Biochemist: The target is bacterial 2-C-methyl-D-erythritol 2,4-cyclodiphosphate synthase: MRIGAGYDVHRFAEDGQLRLGGVEIDEAPALIGHSDGDALIHAVIDALLGAAGEGDIGEHFPPGDPATAGIDSRELLTRVMRLVAARGYRVVNVDATVIAERPRLRPHIPAMREALARDLGVEAGAVNVKATTNEGLGPIGAGDALAAHAVALLDEGEG

The starting design is a 64-residue minibinder: SDEFEREYQEIKKRIRKAAKENDYRKVVALVSEAFLLIQRNGKDDKEEMNEFKKELIRLVRENS

Structure prediction before any mutation:
Amino acid sequence: MRIGAGYDVHRFAEDGQLRLGGVEIDEAPALIGHSDGDALIHAVIDALLGAAGEGDIGEHFPPGDPATAGIDSRELLTRVMRLVAARGYRVVNVDATVIAERPRLRPHIPAMREALARDLGVEAGAVNVKATTNEGLGPIGAGDALAAHAVALLDEGEG
Amino acid sequence: SDEFEREYQEIKKRIRKAAKENDYRKVVALVSEAFLLIQRNGKDDKEEMNEFKKELIRLVRENS
């Protein structure tokens, strides 16, 4: 069993549409980022890389690389899952938390769980996604940014 | 704060226990809970969060 953790934070843009866990959310603007700004997928990637002993997301997808500018973060996750599988690991479960004052995320959580589970190659029951506020603290509590945490558990595939 | 430190030490105790019992699903949930505690106590600078991440992951590995 191998455990990893990830954290990502992005400021909100003035326009666009929020994307989290591969789900478009109409009631909030986009996050500023190098790919599509999907902070939830980025935290999951970071957790998977850490659990696999493969560094962090910045090593694999450097900020400012034109090859990944605007890319769908689900494509990045697919590449990471190929690396995880090549190491002989598989996902056991993921527990993720989105921290934001806006928008209301509860209606979107089932779709986020399903999309992540599909990309991770696990049943939906192996993916937990939670949403909470930062209780008014800092830029996130002011509504200017959104953060995500993820914890991932890998095992050796055929053990 | 003293309250944060007390709560953080308590959750680390629970993580250690679950890791020793090989209750890996509980370990994942408790580590996730610890991150929320850290976040809500204003320790959300990326560098500082990375240090807590390393500490919690080390705690799990040392007790598994």

Where does it sit?

Structural biologist: Its second and third helices lie across the target's sheet, which carries Ile3, Ala5, Tyr7, Asp95, His149 and Val151, and reach the loop around Glu135. All structures here are predictions, and every verdict on binding is computed from them, not measured. Each trial mutates the best binder so far, the template.

Biochemist: Start with Q39I+R40K, in helix 2. Gln39 touches target Ile99 and hydrogen-bonds to His149; Arg40 bonds to Thr132 and pairs with Glu135. Which way does predicted binding move?

Structural biologist: Downward, so the template stays. Ile39 rests on target Tyr7 and Ile99, and Lys40 keeps the salt bridge. The hydrogen bonds to His149 and Thr132 disappear, which may explain the drop.

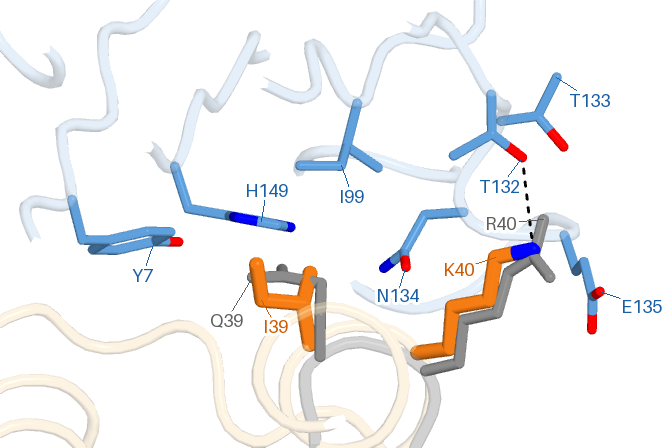
Q39I+R40K near target Tyr7, Ile99, Thr132, Glu135 and His149, with old side chains gray, new ones orange and target residues blue. Each close-up shows one of several predicted models, with close polar atoms joined by dashes; the description keeps to bonds found in a majority of the models.

Biochemist: Y24L+F35W+V60A. In helix 2, Tyr24 covers target Met1 and Leu153, and Phe35 covers Ala5, His149 and Val151; Val60, in helix 3, meets Ile3. Predicted gain, loss or neutral?

Structural biologist: A large loss. Leu24 and Ala60 keep their partners, but Trp35 trades target Ala5 and Val151 for Tyr7, and binder Asp44 and Lys46 let go of the Tyr7–Asp8 stretch. The bigger ring may pry the binder away, though it isn't tested alone.

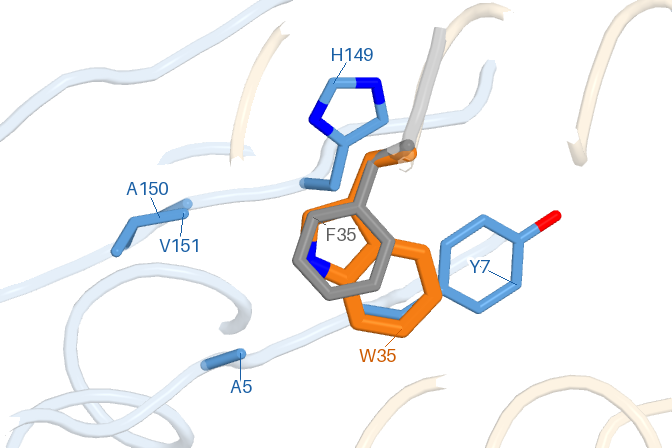
F35W with target Ala5, Tyr7, His149 and Val151.

Biochemist: S32N+D44L+I57Y. Ser32, in helix 2, touches target Asp95 and bonds to Lys130; loop residue Asp44 makes a backbone hydrogen bond to Tyr7; Ile57, in helix 3, lies over Ile3, Gly4 and Ala5. Helps, hurts or neutral in the model?

Structural biologist: Hurts badly. Asn32 reaches the target's Asp95 backbone and Val151, Leu44 moves to Pro139 and Ile140, and Tyr57 bonds to the Ala5 backbone but leaves Ile3. Larger side chains may fit poorly against the sheet, despite their new contacts.

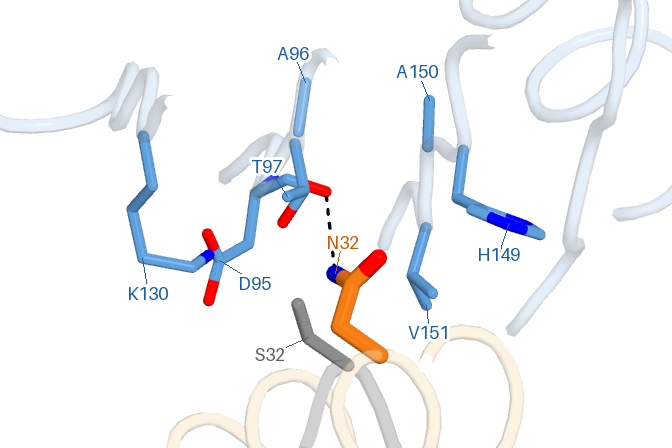
S32N with target Asp95, Lys130 and Val151.

Biochemist: V28L+Q39R, both in helix 2. Val28 sits on target Val151 and Leu153, and Gln39 is still by Ile99 and His149. Is that a predicted improvement?

Structural biologist: No, a step backward. Leu28 spreads onto target Asn93 and Asp95, and Arg39 touches Ile99 and Ala147 without the His149 bond. Binder Asp44 and Lys46 again lose Tyr7 and Asp8, so the extra length perhaps shifts the binder.

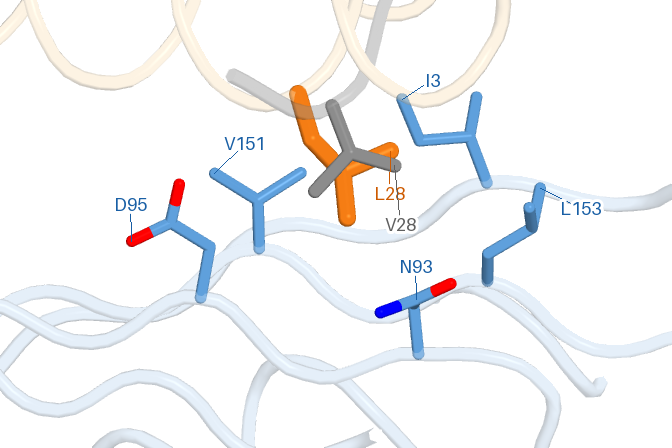
V28L with target Asn93, Asp95, Val151 and Leu153.

Biochemist: K53M, in helix 3. Lys53 leans on target Ala5 and forms a salt bridge with the target's Asp46. Would I regret ordering it?

Structural biologist: No, predicted binding improves, and this becomes the template. Met53 lies along target Ala5, Gly6 and Tyr7, while binder Asp44 gains a hydrogen bond to Asn134. A flexible nonpolar chain probably suits this strand better than a charge that must shed water, even at the cost of the salt bridge.

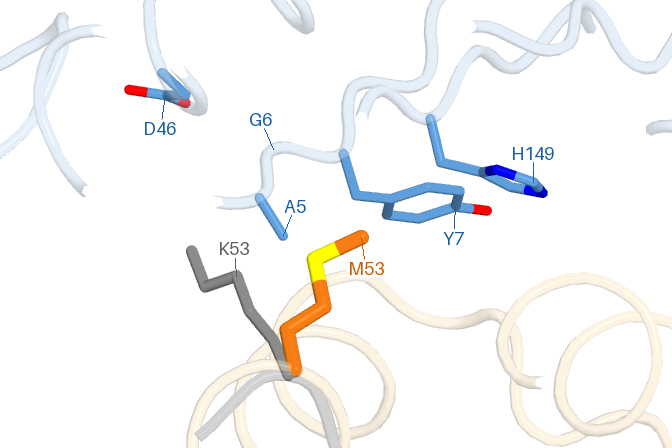
K53M with target Ala5, Gly6, Tyr7 and Asp46.

Biochemist: K46Q, also in helix 3, where the binder's Lys46 pairs with target Asp8. What would you expect?

Structural biologist: Roughly unchanged predicted binding, so Lys46 stays. Gln46 leans on target Tyr7 and bonds to its backbone, which may offset the lost charge pair.

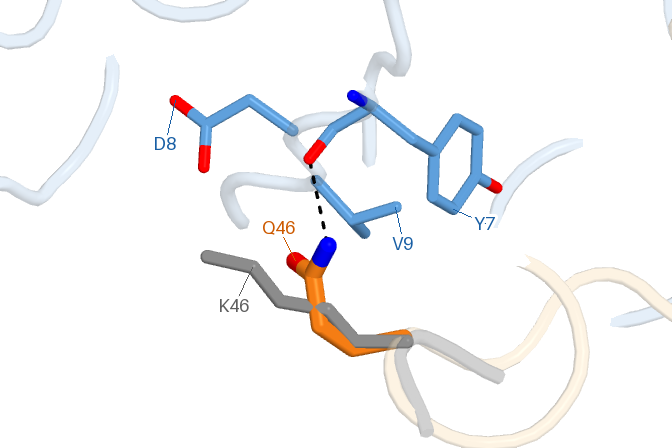
K46Q with target Tyr7, Asp8 and Val9.

Biochemist: S32A+L36T+R40K, all in helix 2. Ser32 bonds to target Lys130, Leu36 touches His149, and Arg40 holds Thr132 and Glu135. In which direction does that push computed binding?

Structural biologist: Upward, and all three enter the template. Ala32 rests on target Asp95, and Thr36 hydrogen-bonds to His149. Lys40 keeps arginine's polar contacts while nestling against Thr132 and Glu135, and binder Gln39 gains a bond to Asn134. A hydroxyl plausibly suits the histidine, but this trial can't divide the credit.

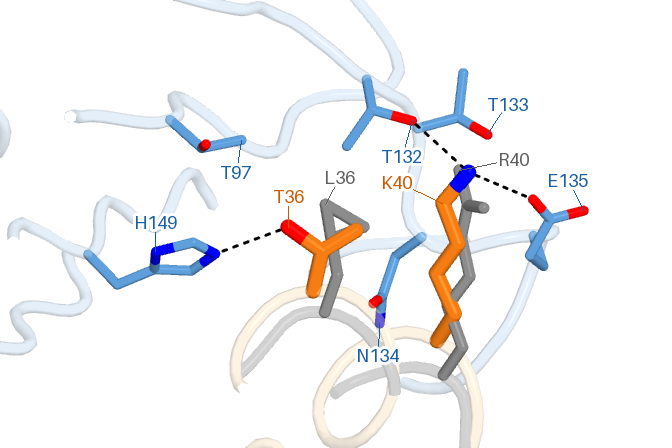
L36T and R40K with target Thr132, Glu135 and His149.

Biochemist: K40R alone, reversing that lysine beside target Thr132 and Glu135. How would you label the prediction?

Structural biologist: A loss, so Lys40 remains. Arginine keeps the hydrogen bond and salt bridge but no longer nestles against target Thr132, and binder Gln39 loses Asn134. The slimmer lysine seems to fit this loop better in this template, which makes it a doubtful culprit in the first trial.

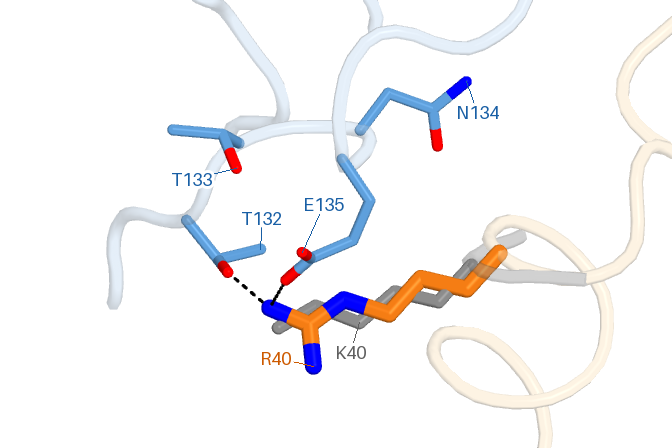
K40R with target Thr132, Asn134 and Glu135.

Biochemist: K46Q again, on the current template, where Lys46 still pairs with target Asp8. How does the model rate it?

Structural biologist: Neutral, and it isn't kept. Glutamine again finds the ring and backbone of target Tyr7, so the salt bridge looks replaceable.

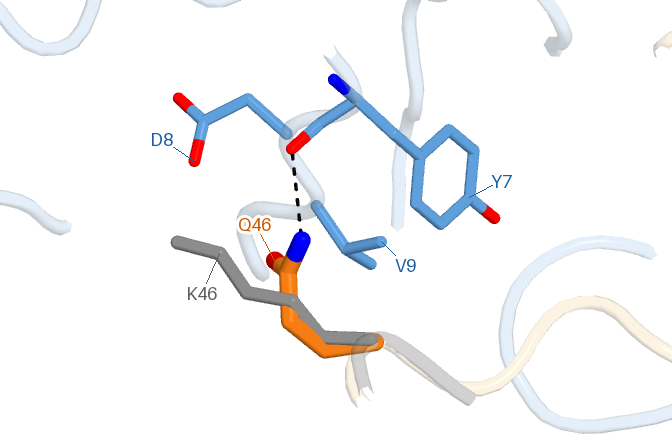
K46Q beside target Tyr7, Asp8 and Val9.

Biochemist: K40Q+M49Q+R61W. Lys40 holds target Thr132 and Glu135; in helix 3, Met49 touches Tyr7 and Arg61 bonds to the Ile3 backbone. Is this predicted to beat the template?

Structural biologist: No, it's a long step backward. Gln40 bonds to target Thr132 and the Thr133 backbone but cannot form a salt bridge. Gln49 stays on Tyr7, Trp61 finds no stable partner, and the bonds to Asn134 vanish. Losing the charge opposite Glu135 may contribute, as may either other mutation.

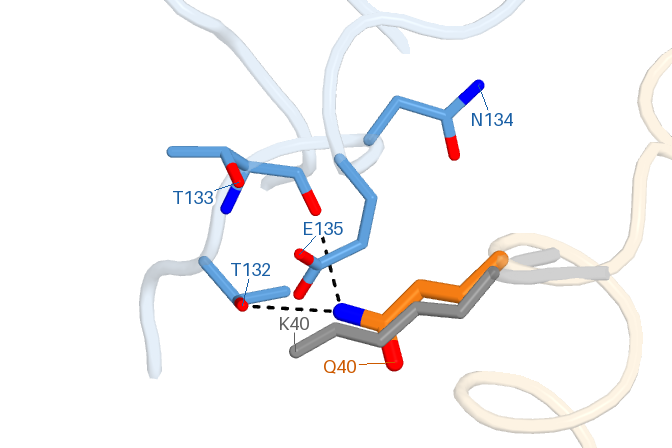
K40Q with target Thr132, Thr133, Asn134 and Glu135.

Biochemist: F35L+Q39V, in helix 2. Phe35 spans target Ala5, His149 and Val151; Gln39 touches Ile99 and bonds to Asn134. Is that an order I'd regret?

Structural biologist: No, modelled binding improves, and both join the template. Leu35 touches only target His149, Val39 sits on Tyr7 and Ile99, and binder Lys46 regains Tyr7. Several contacts disappear, so contacts alone don't explain it; smaller side chains may let the helix settle better. Isoleucine reached the same partners at 39 in a weaker design, so valine can't simply take the credit.

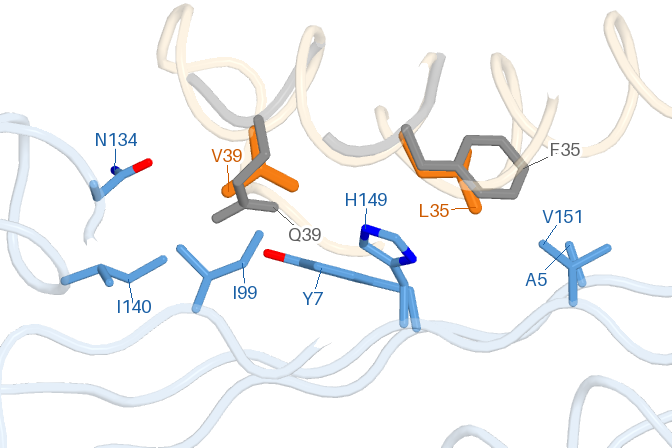
F35L+Q39V with target Ala5, Tyr7, Ile99, His149 and Val151.

Biochemist: A32I+N41D+K46L. Ala32 rests on target Asp95, Asn41 at the end of helix 2 grazes Leu137, and Lys46 meets Tyr7 and Asp8. What should I expect?

Structural biologist: Much weaker predicted binding. Ile32 adds target Val151, Asp41 has no lasting contact, and Leu46 shifts to Val9 and Pro139. Binder Lys40 and Asp44 also lose packing on Thr132 and Ile140. Bulk at 32 is a suspect, since asparagine there also accompanied a large drop.

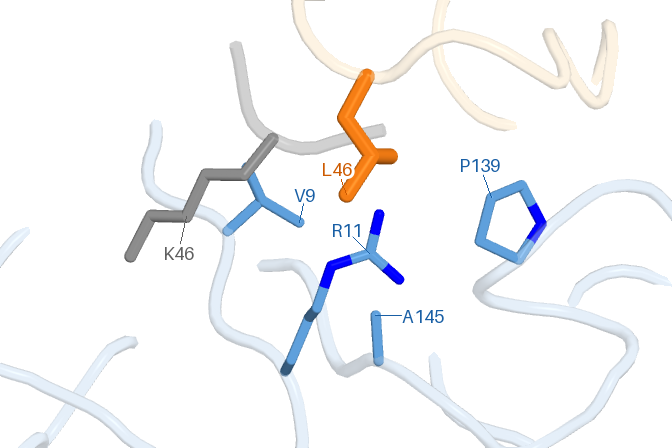
K46L with target Val9, Arg11, Pro139 and Ala145, the old binder laid onto the new pose.

Biochemist: V27L+A29V+L35Y, all in helix 2. Val27 and Ala29 only brush target Ile3 and Asp95 respectively, and Leu35 touches His149. Which way does the prediction go?

Structural biologist: Sharply downward. Leu27 and Val29 remain marginal. Tyr35 recovers phenylalanine's partners, target Ala5, His149 and Val151, but binder Lys46 loses Tyr7. A large ring may hold the helix off the sheet, as suspected for tryptophan, though the other mutations could disturb the binder itself.

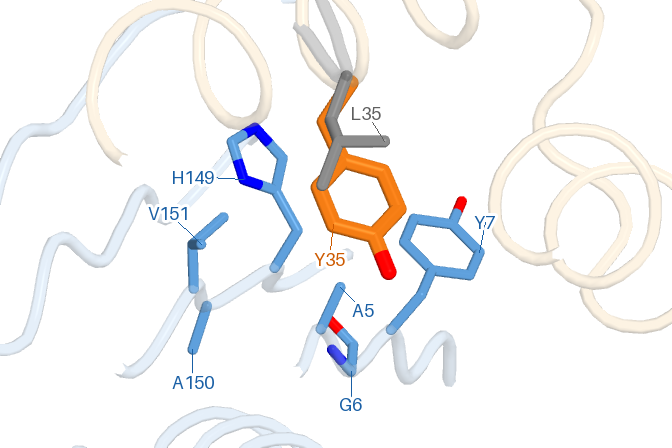
L35Y with target Ala5, His149 and Val151.

Biochemist: A32S+D45S. Ala32 sits on target Asp95, and loop residue Asp45 hardly reaches Tyr7. Gain, loss or neutral, as computed?

Structural biologist: Neutral, so the template stands. Ser32 keeps target Asp95 and restores the Lys130 bond, while Ser45 stays peripheral. Small size seems to matter more at 32 than the hydroxyl.

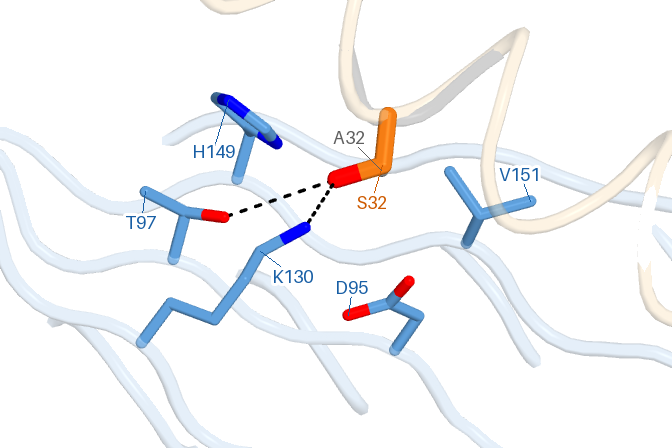
A32S with target Asp95 and Lys130.

Biochemist: K46H, replacing the lysine on target Tyr7 and Asp8. Does it help or hurt predicted binding?

Structural biologist: Neither, and it isn't adopted. His46 lies against target Asp8 and Val9 without a salt bridge. This position apparently accepts several polar side chains.

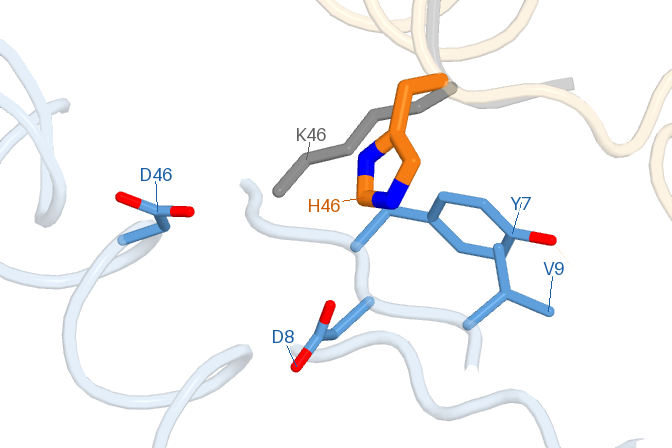
K46H with target Tyr7, Asp8 and Val9.

Biochemist: V27M, at the helix 2 position that just brushes target Ile3. Is it a modelled improvement?

Structural biologist: No, it's on par, and Val27 stays. Methionine only skims target Ile3 and Leu153, probably too lightly to matter.

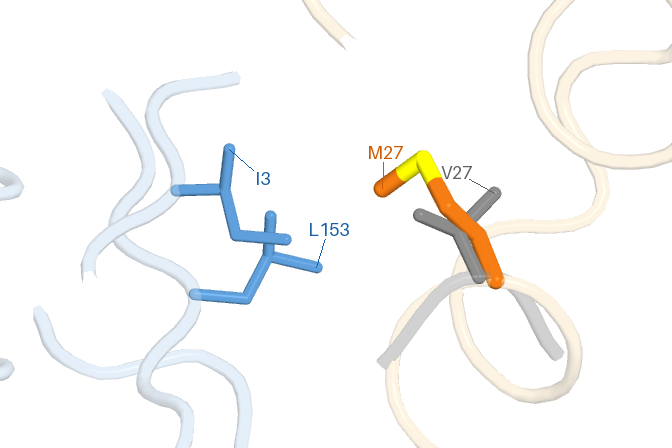
V27M with target Ile3 and Leu153.

Biochemist: I57W, in helix 3, where Ile57 covers target Ile3 and Gly4. Would I regret that one?

Structural biologist: Probably; predicted binding gets worse. Trp57 keeps only target Ile3, which loses binder Val60 and meets Val27 and Val28 instead. The ring seems too bulky to lie along this strand, consistent with the earlier tyrosine variant.

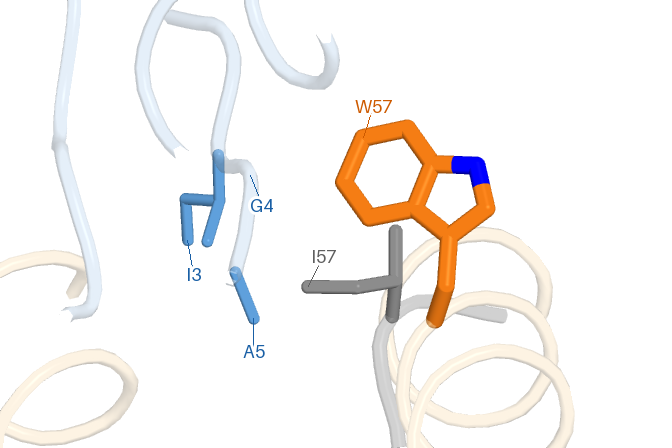
I57W with target Ile3, Gly4 and Ala5.

Biochemist: Which design comes out best?

Structural biologist: The one carrying S32A+F35L+L36T+Q39V+R40K+K53M, predicted to bind far better than the start, with a confidently modelled interface: SDEFEREYQEIKKRIRKAAKENDYRKVVALVAEALTLIVKNGKDDKEEMNEFMKELIRLVRENS

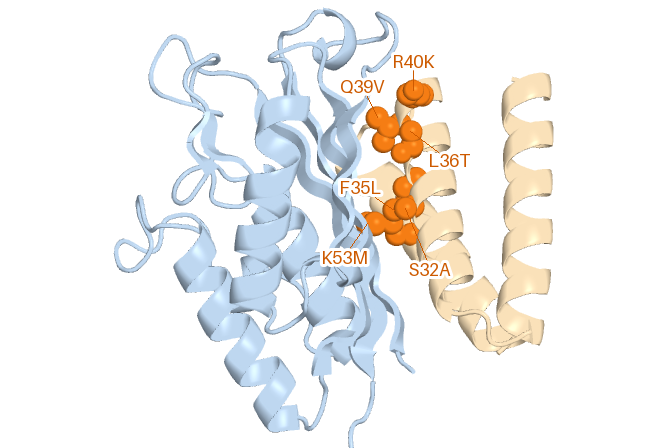
The final complex, with the target pale blue, the binder pale orange and side chains that differ from the start as orange spheres.

Biochemist: So what does this target want from a binder?

Structural biologist: The predictions favor modestly sized nonpolar side chains across its sheet. Binder Met53 along target Ala5 to Tyr7 and Ile57 over Ile3 and Gly4 have support from single mutations. Leu35 by His149 and Val39 on Tyr7 and Ile99 are favored as a pair. Binder Tyr24, Val28, Val31, Met49 and Val60 complete the cover over target Met1, Ile3, Tyr7, Val151 and Leu153, though none is tested alone.

At the polar spots, the models favor lysine over arginine at 40, facing target Thr132 and Glu135, and alanine or serine at 32, over Asp95. The best design also has Thr36 bonding to His149 and the Asp44 backbone bonding to Tyr7. Position 46 accepts lysine, glutamine or histidine.

The predictions argue against a buried lysine at 53 and a large ring at 57. Less certainly, because those mutations come in groups, they disfavor tyrosine or tryptophan at 35, bulk at 32 and losing the positive charge at 40.